# A nanobody against an ArnR1-like winged helix-turn-helix protein

The nanobody covers a surface where a short helical stretch and its flanking loops lie beside a pair of strands and the turn between them. The target is an ArnR1-like winged helix-turn-helix domain-containing protein from Bacteroidota, and the sequence may represent just one domain. All structures and binding changes here are computational predictions, not experimental observations.

Target: MDNKYTTLHTLAEISQEAPNPVQYLCTPREMILHSTFDWDLIHKHLTDLEAEGLVKVIKADTFLYTITQSGLDKISASQQKPAKELLLSFKDEVISK

Starting nanobody: EVQLQASGGGFVQPGGSLRLSCAASGSTSSISSMGWFRQAPGKEREFVSAINLGGYGDSYYADSVKGRFTISRDNSKNTVYLQMNSLRAEDTATYYCAPMGVSLYDDDYDYWGQGTQVTVSS

In silico complex, binder last:
């Protein structure tokens, strides 16, 4: 199992509380607090995800991570649809009847 | 649509100070962060400083400017500032402001703040 997409999902969840998730600056501390992985593994995952264009990394006085739109799309395509999206599909069917 | 306007550049001697402004207008509720970037002739654009506008509101700096530059915000005016102290010739560049996340890819970005020139010379 390639655990790097679990790390991508964690970044997406943190970022989606912001009005525009692709602009939210996420830190190593936030990733560690929301992940079961050790920092060395989280860092490796985020580096690999940047190489895939799913995350952007900026080296400041700490590392800063942003999810890209491609990263958000990857989570939707490669995982079960979010429960909210599935619920909306049921609502649309009921309303149409 | 968000409009970003960078201003406050100028000519200054080494050791001097300038304060840059980035004013946002339009649909500003969609902005989650702001960053300052700079580009000198013949060089790639580089990160200078950033601030989250949501979450904890923390500020971040490139190592080359930390301790000399301070980013701040004025929520009542939808404005982010960059106070630049102890300026050096190496700080000479056009400075841009933009939201973080997609600002490094010019082809996809019409919201890139208008640049302002900072020239540090004797």
């Amino acid at each position: 199992m390639d655990n790097k997409y679990t790390t991508l999902h964690t970044l997406a969840e943190i970022s989606q509380e912001a009005p525009n998730p692709v602009q939210y600056l996420c830190t190593p501390r936030e990733m560690i607090l929301h992940s079961t992985f050790d920092w060395d593994l989280i860092h490796k995952h985020l580096t690999d995800l940047e190489a895939e264009g799913l995350v952007k990394v900026i080296k400041a006085d700490t590392f800063l991570y942003t999810i890209t739109q491609s990263g958000l799309d990857k989570i939707s395509a490669s995982q079960q649809k979010p429960a909210k999206e599935l619920l909306l599909s049921f609502k649309d069917e009921v309303i149409s009847k | 649509e968000v409009q970003l306007q960078a201003s406050g550049g100028g000519f200054v001697q080494p050791g001097g100070s300038l304060r840059l402004s980035c004013a946002a207008s339009g649909s500003t509720s969609s902005i989650s962060s702001m960053g300052w970037f700079r580009q000198a002739p013949g060089k790639e654009r580089e990160f200078v400083s950033a601030i989250n506008l949501g979450g904890y509101g923390d500020s971040y700096y490139a190592d080359s400017v930390k301790g000399r530059f301070t980013i701040s915000r004025d929520n009542s005016k939808n404005t982010v500032y960059l106070q630049m102290n102890s300026l050096r010739a190496e700080d000479t560049a056009t400075y841009y402001c933009a939201p973080m996340g997609v600002s490094l890819y010019d082809d996809d970005y019409d919201y890139w703040g208008q640049g302002t020139q900072v020239t540090v010379s004797s």

Numbering runs sequentially along each chain, without an antibody numbering scheme. Initially, the binder's CDR1 and CDR2 meet target N20, Q23, Y24 and L25, while CDR3 reaches Q23, L25 and K56. The framework covers the strands and the turn around target D61. Every replacement is made in the binder, on the running best.

## Round 1: N52F

N52 in CDR2 rests against target Y24 and L25 and hydrogen-bonds to the L25 backbone. The N52F change is predicted to hurt binding. Phenylalanine keeps both packing contacts, but its ring cannot supply the hydrogen bond, which probably explains the setback. The backbone bond from binder G101 to target K56 also disappears.

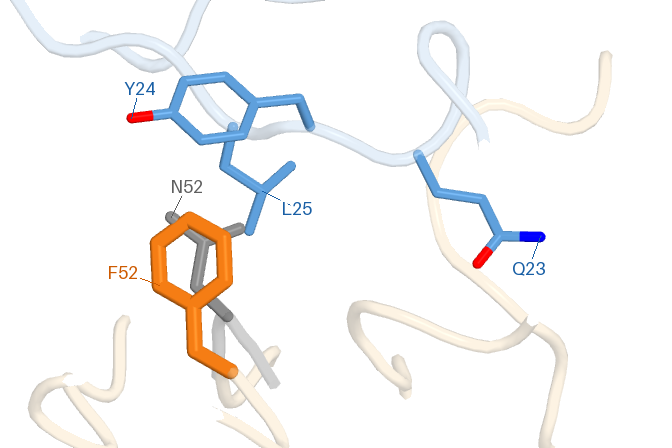
N52F beside target Q23, Y24 and L25, with the old side chain gray, the new one orange and target residues blue. Each close-up shows one of several predicted models, with close polar atoms joined by dashes; the text follows the consensus of the predictions, so the two can differ.

## Round 2: S32D and G101R

S32 in CDR1 lies against target N20 and Q23, bonding to the N20 backbone through its hydroxyl and to Q23 through its own backbone. G101 in CDR3 makes a backbone bond to target K56. Should S32D and G101R be made, recognition of the target is expected to deteriorate sharply. The variant has no reliable bound arrangement. Either larger, charged side chain could be responsible.

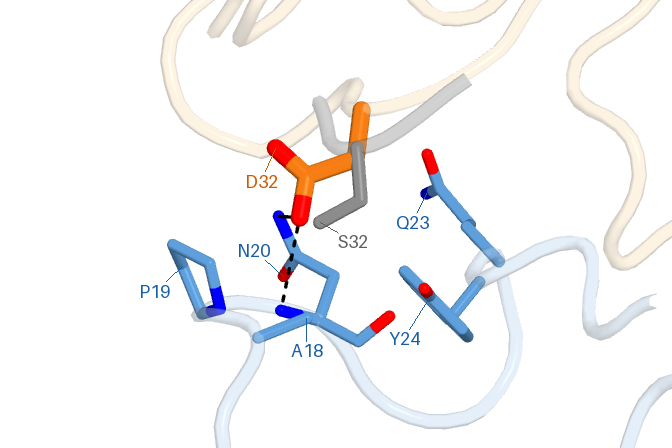
S32D near target A18, P19, N20, Q23 and Y24.

## Round 3: S32Y and S33H

S32 holds target N20 and Q23, while its CDR1 neighbour S33 touches Q23 and L25 and bonds to the Q23 backbone. Following S32Y and S33H, the modelled complex is far less stable. Its geometry is too uncertain to assign contacts. Two rings may simply not fit where serines approach the target backbone so closely.

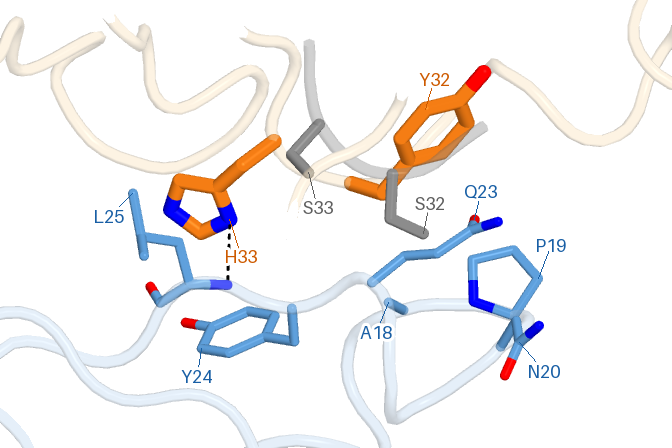
S32Y and S33H among target A18, P19, N20, Q23, Y24 and L25.

## Round 4: S32G and S33G

The same two serines, whose hydroxyls bond to the backbone of target N20 and Q23, both become glycine. This variant is predicted to be about as good a binder as the running best. G32 keeps the backbone bond to Q23, G33 only grazes that residue, and binder M100 gains contact with it. Both hydroxyls can evidently go, suggesting that small size matters more here. The starting design remains the running best.

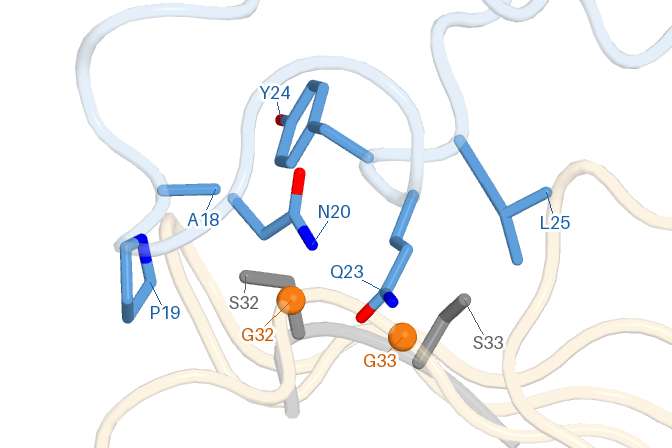
S32G and S33G with target A18, P19, N20, Q23, Y24 and L25.

## Round 5: S30D and G55P

S30 in CDR1 brushes target N20 and Q23, and G55 in CDR2 brushes target Y24. Together, S30D and G55P are predicted to help binding. D30 bonds to N20 through its backbone, while P55 has no lasting target contact. The aspartate may settle CDR1, or the proline may stiffen CDR2, but their contributions cannot be separated. Both are carried forward.

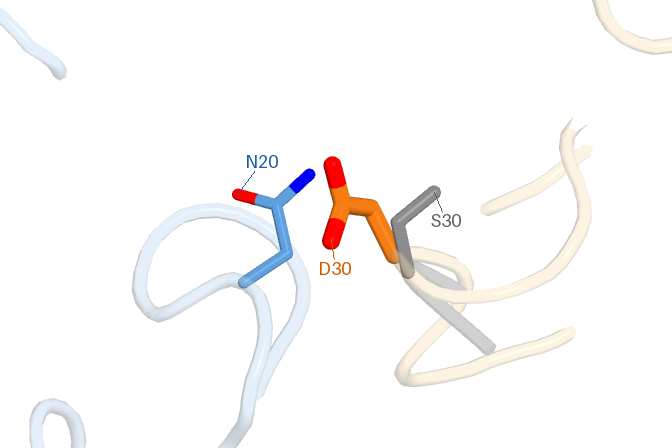
S30D next to target N20.

## Round 6: Y105L

Y105 in CDR3 touched target K56 in the starting design but has no consistent contact in the running best. With Y105L, computed recognition of the target continues essentially unaltered. Leucine makes no consistent contact either, so the ring probably contributes little. Tyrosine stays.

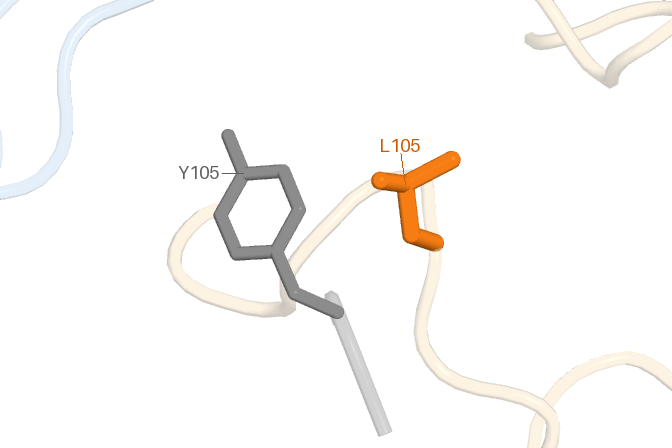
Y105L, with the old binder laid onto the new pose and no target residue close enough to draw.

## Round 7: S33Q and Y56W

S33 now makes two hydrogen bonds with target Q23 and lies against Q23 and L25. Y56 in CDR2 only skims target E17 and Y24. Following S33Q and Y56W, the complex is predicted to be much less stable. No dependable pose emerges. Crowding at position 33 would agree with round 3, although the tryptophan could also be at fault.

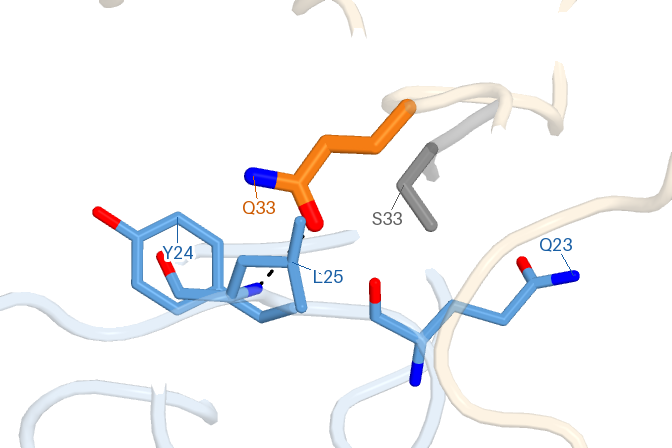
S33Q alongside target Q23, Y24 and L25.

## Round 8: S32Q and M100F

S32 bonds to target N20 and Q23, and M100 in CDR3 leans on target L25. The S32Q and M100F variant is modelled as a far worse binder than the running best. Q32 spreads over target A18, P19, Q23 and Y24 but loses the N20 bond, while F100 touches L25 and I58. Binder S33 no longer packs against Q23, nor binder N52 against Y24. The added bulk seems to gain contacts by displacing neighbours.

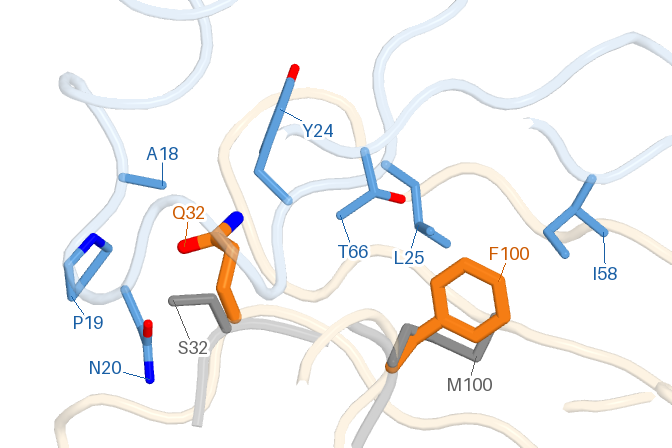
S32Q and M100F with target A18, P19, N20, Y24, L25, I58 and T66.

## Round 9: D30G and S32R

D30 and S32 each hydrogen-bond with target N20, and S32 also holds Q23. The D30G and S32R changes are predicted to hurt binding severely. The binder cannot be placed with confidence. Arginine may overfill position 32, and glycine may loosen CDR1.

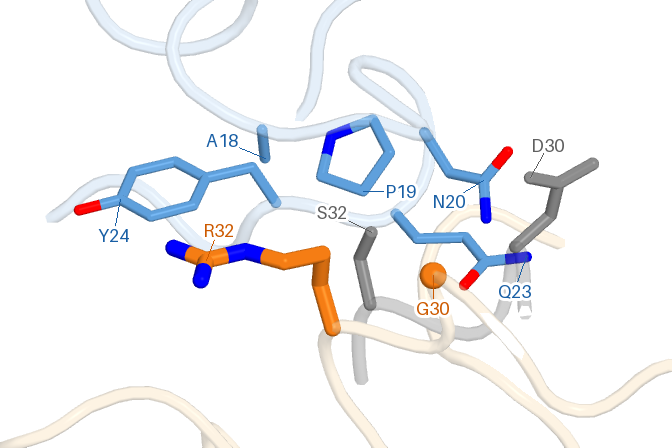
D30G and S32R around target A18, P19, N20, Q23 and Y24.

## Round 10: Y105F

Y105, which has no stable hold on the target in the running best, loses its hydroxyl. Should Y105F be made, recognition is expected to stay about the same. Phenylalanine is equally detached, which supports reading this position as peripheral. The replacement is not kept.

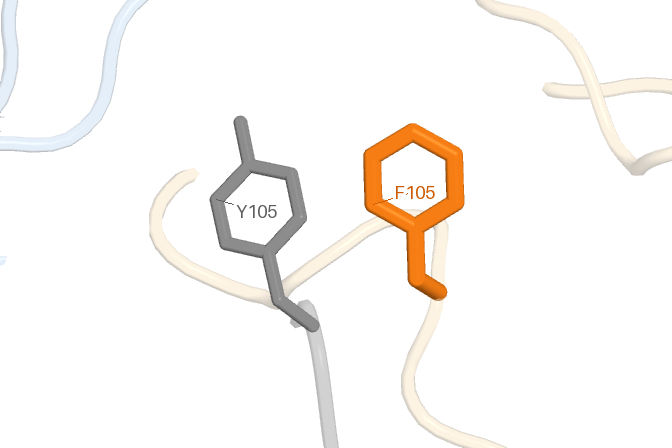
Y105F, with the old binder superposed on the new pose and no target residue near enough to show.

## Round 11: N52L and Y56F

N52 bonds to the target L25 backbone and touches Y24 and L25, while Y56 lies at the edge of target E17 and Y24. Following N52L and Y56F, the computed complex is far less stable. No trustworthy pose is found. Leucine resembles asparagine in size but lacks its amide, so the lost bond is a plausible cause, as in round 1. An effect of Y56F cannot be excluded.

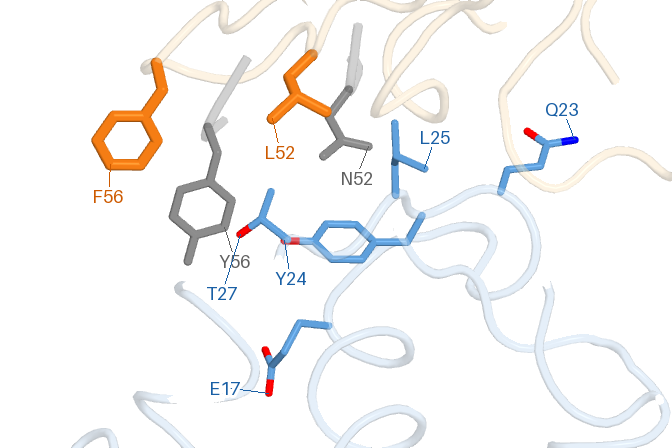
N52L and Y56F near target E17, Q23, Y24, L25 and T27.

## Round 12: D30M and S32E

D30 and S32, the two CDR1 residues bonded to target N20, both take longer side chains. The variant is predicted to bind far worse than the running best. Both N20 bonds vanish: M30 makes only glancing contact, and E32 lies across target A18, P19, N20 and Q23. As in round 8, binder S33 and N52 lose their packing against Q23 and Y24, respectively. The repetition suggests that a long residue at 32 pushes its neighbours away.

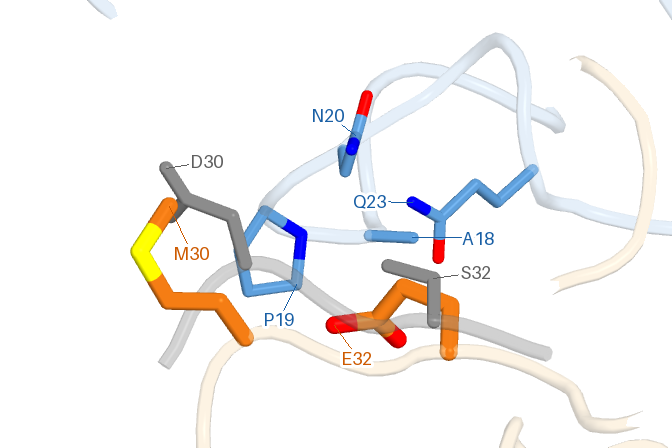
D30M and S32E against target A18, P19, N20 and Q23.

## Round 13: G101Q

In the running best, G101 makes only slight contact with target V22 and T66. The G101Q change is predicted to be neutral for binding. Glutamine lies against target V22 and Q23, bonds to Q23, and makes a backbone bond to K56. These contacts do not explain the unchanged outcome, though ordering a flexible side chain may offset them. Glycine stays.

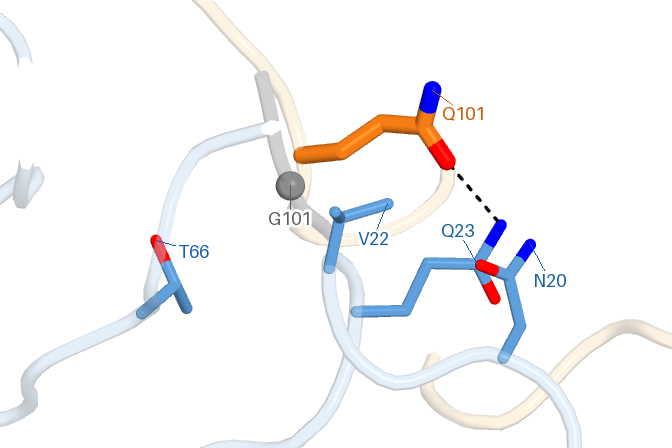
G101Q with target N20, V22, Q23 and T66.

## Round 14: V102Q

V102 in CDR3 scarcely reaches target K56. Should V102Q be made, recognition of the target is predicted to improve. Glutamine rests on target T68 and hydrogen-bonds to the backbone of Q69, at the start of a helix. Its length and amide likely let it use a polar site unavailable to valine. V102Q joins the running best.

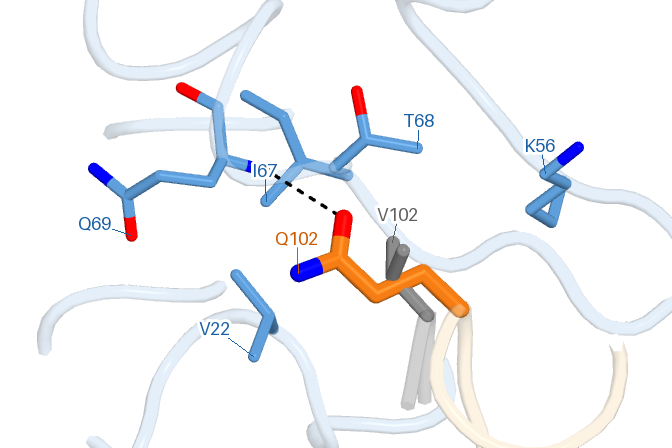
V102Q among target V22, K56, I67, T68 and Q69.

## Round 15: N52F and M100R

N52 and M100 both touch target L25, and N52 also bonds to its backbone and contacts Y24. Following N52F and M100R, the modelled complex is much less stable. The binding mode is unresolved. N52F was already unfavorable alone, and placing a charge against the hydrophobic L25 may add to the cost.

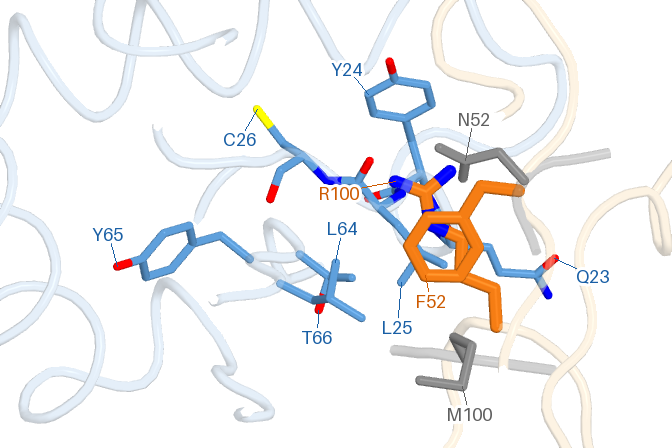
N52F and M100R, with the variant laid onto the earlier design's pose, beside target Q23, Y24, L25, C26, L64, Y65 and T66.

## Round 16: Q102N

Q102 touches target T68 and bonds to the Q69 backbone. The Q102N variant is predicted to be a worse binder than the running best. Asparagine keeps the T68 contact but loses the bond. With one methylene fewer, its amide probably falls short.

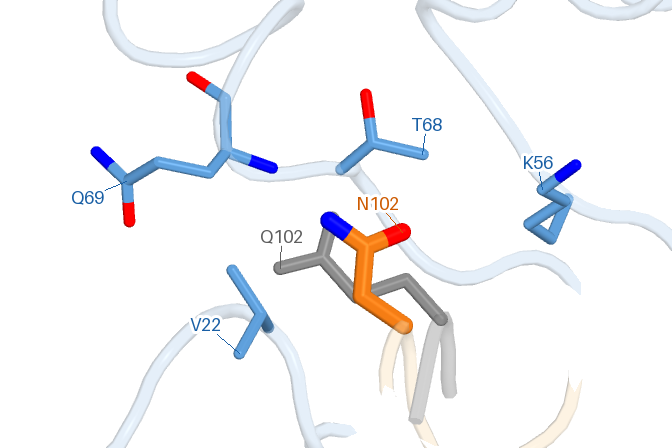
Q102N near target V22, K56, T68 and Q69.

## Round 17: G101T

G101 sits just within reach of target V22 and T66. The G101T change is predicted to hurt binding greatly. Threonine touches target Q23, which does not account for so large a loss. Since glutamine was tolerated, branching close to the backbone may be the difficulty, rather than size.

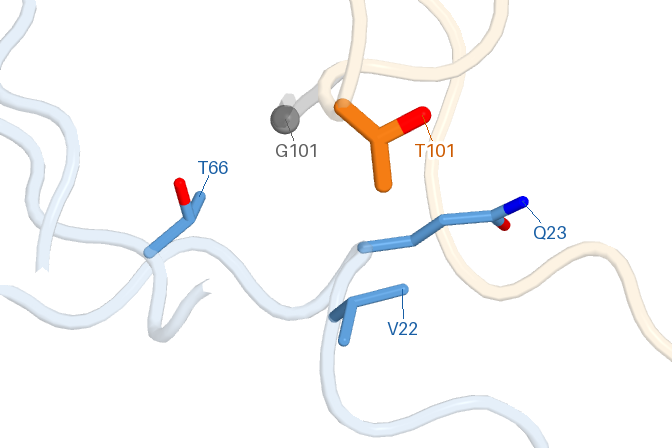
G101T beside target V22, Q23 and T66.

## The final design

The best design carries S30D, G55P and V102Q. It is predicted to bind far better than the starting nanobody, with a confidently modelled interface.

Final nanobody: EVQLQASGGGFVQPGGSLRLSCAASGSTSDISSMGWFRQAPGKEREFVSAINLGPYGDSYYADSVKGRFTISRDNSKNTVYLQMNSLRAEDTATYYCAPMGQSLYDDDYDYWGQGTQVTVSS

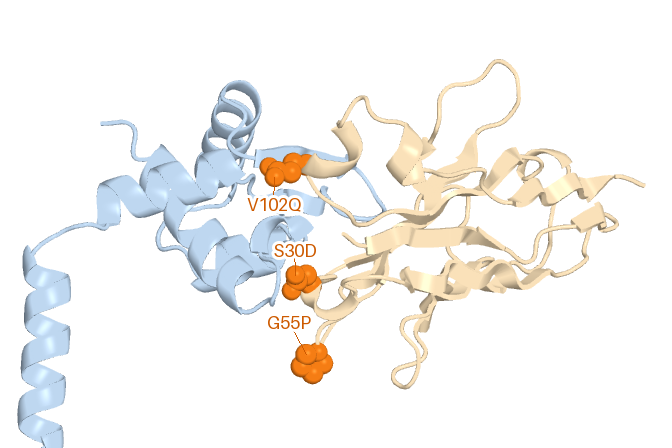
The whole final complex, with the target pale blue, the binder pale orange and side chains that differ from the start as orange spheres.

## What this target wants

The predictions favor a close fit to the exposed backbone from target N20 to L25. That means small residues at binder 32 and 33, either the serines or a glycine pair, and asparagine at 52 to bond to L25. Glutamine at 102 has the reach to add a bond to the Q69 backbone. D30 and P55 are favored as a pair.

The modelled interface also rests on framework residues that were never varied. Binder F37 and F47 cover target I58, and Y60 lies across L25, T27, T62 and L64. Binder Y61 hydrogen-bonds to target D61, and K66 forms a salt bridge with it. In CDR3, P99 and M100 supply nonpolar packing against target Q23 and L25.

The predictions argue against hydrophobic residues at 52, threonine at 101 and a shorter amide at 102. They also disfavor larger residues at 32 or 33 and replacing M100, although those changes were only tried in pairs. Position 105 tolerates leucine or phenylalanine, and extra contacts alone are no guarantee of better predicted binding.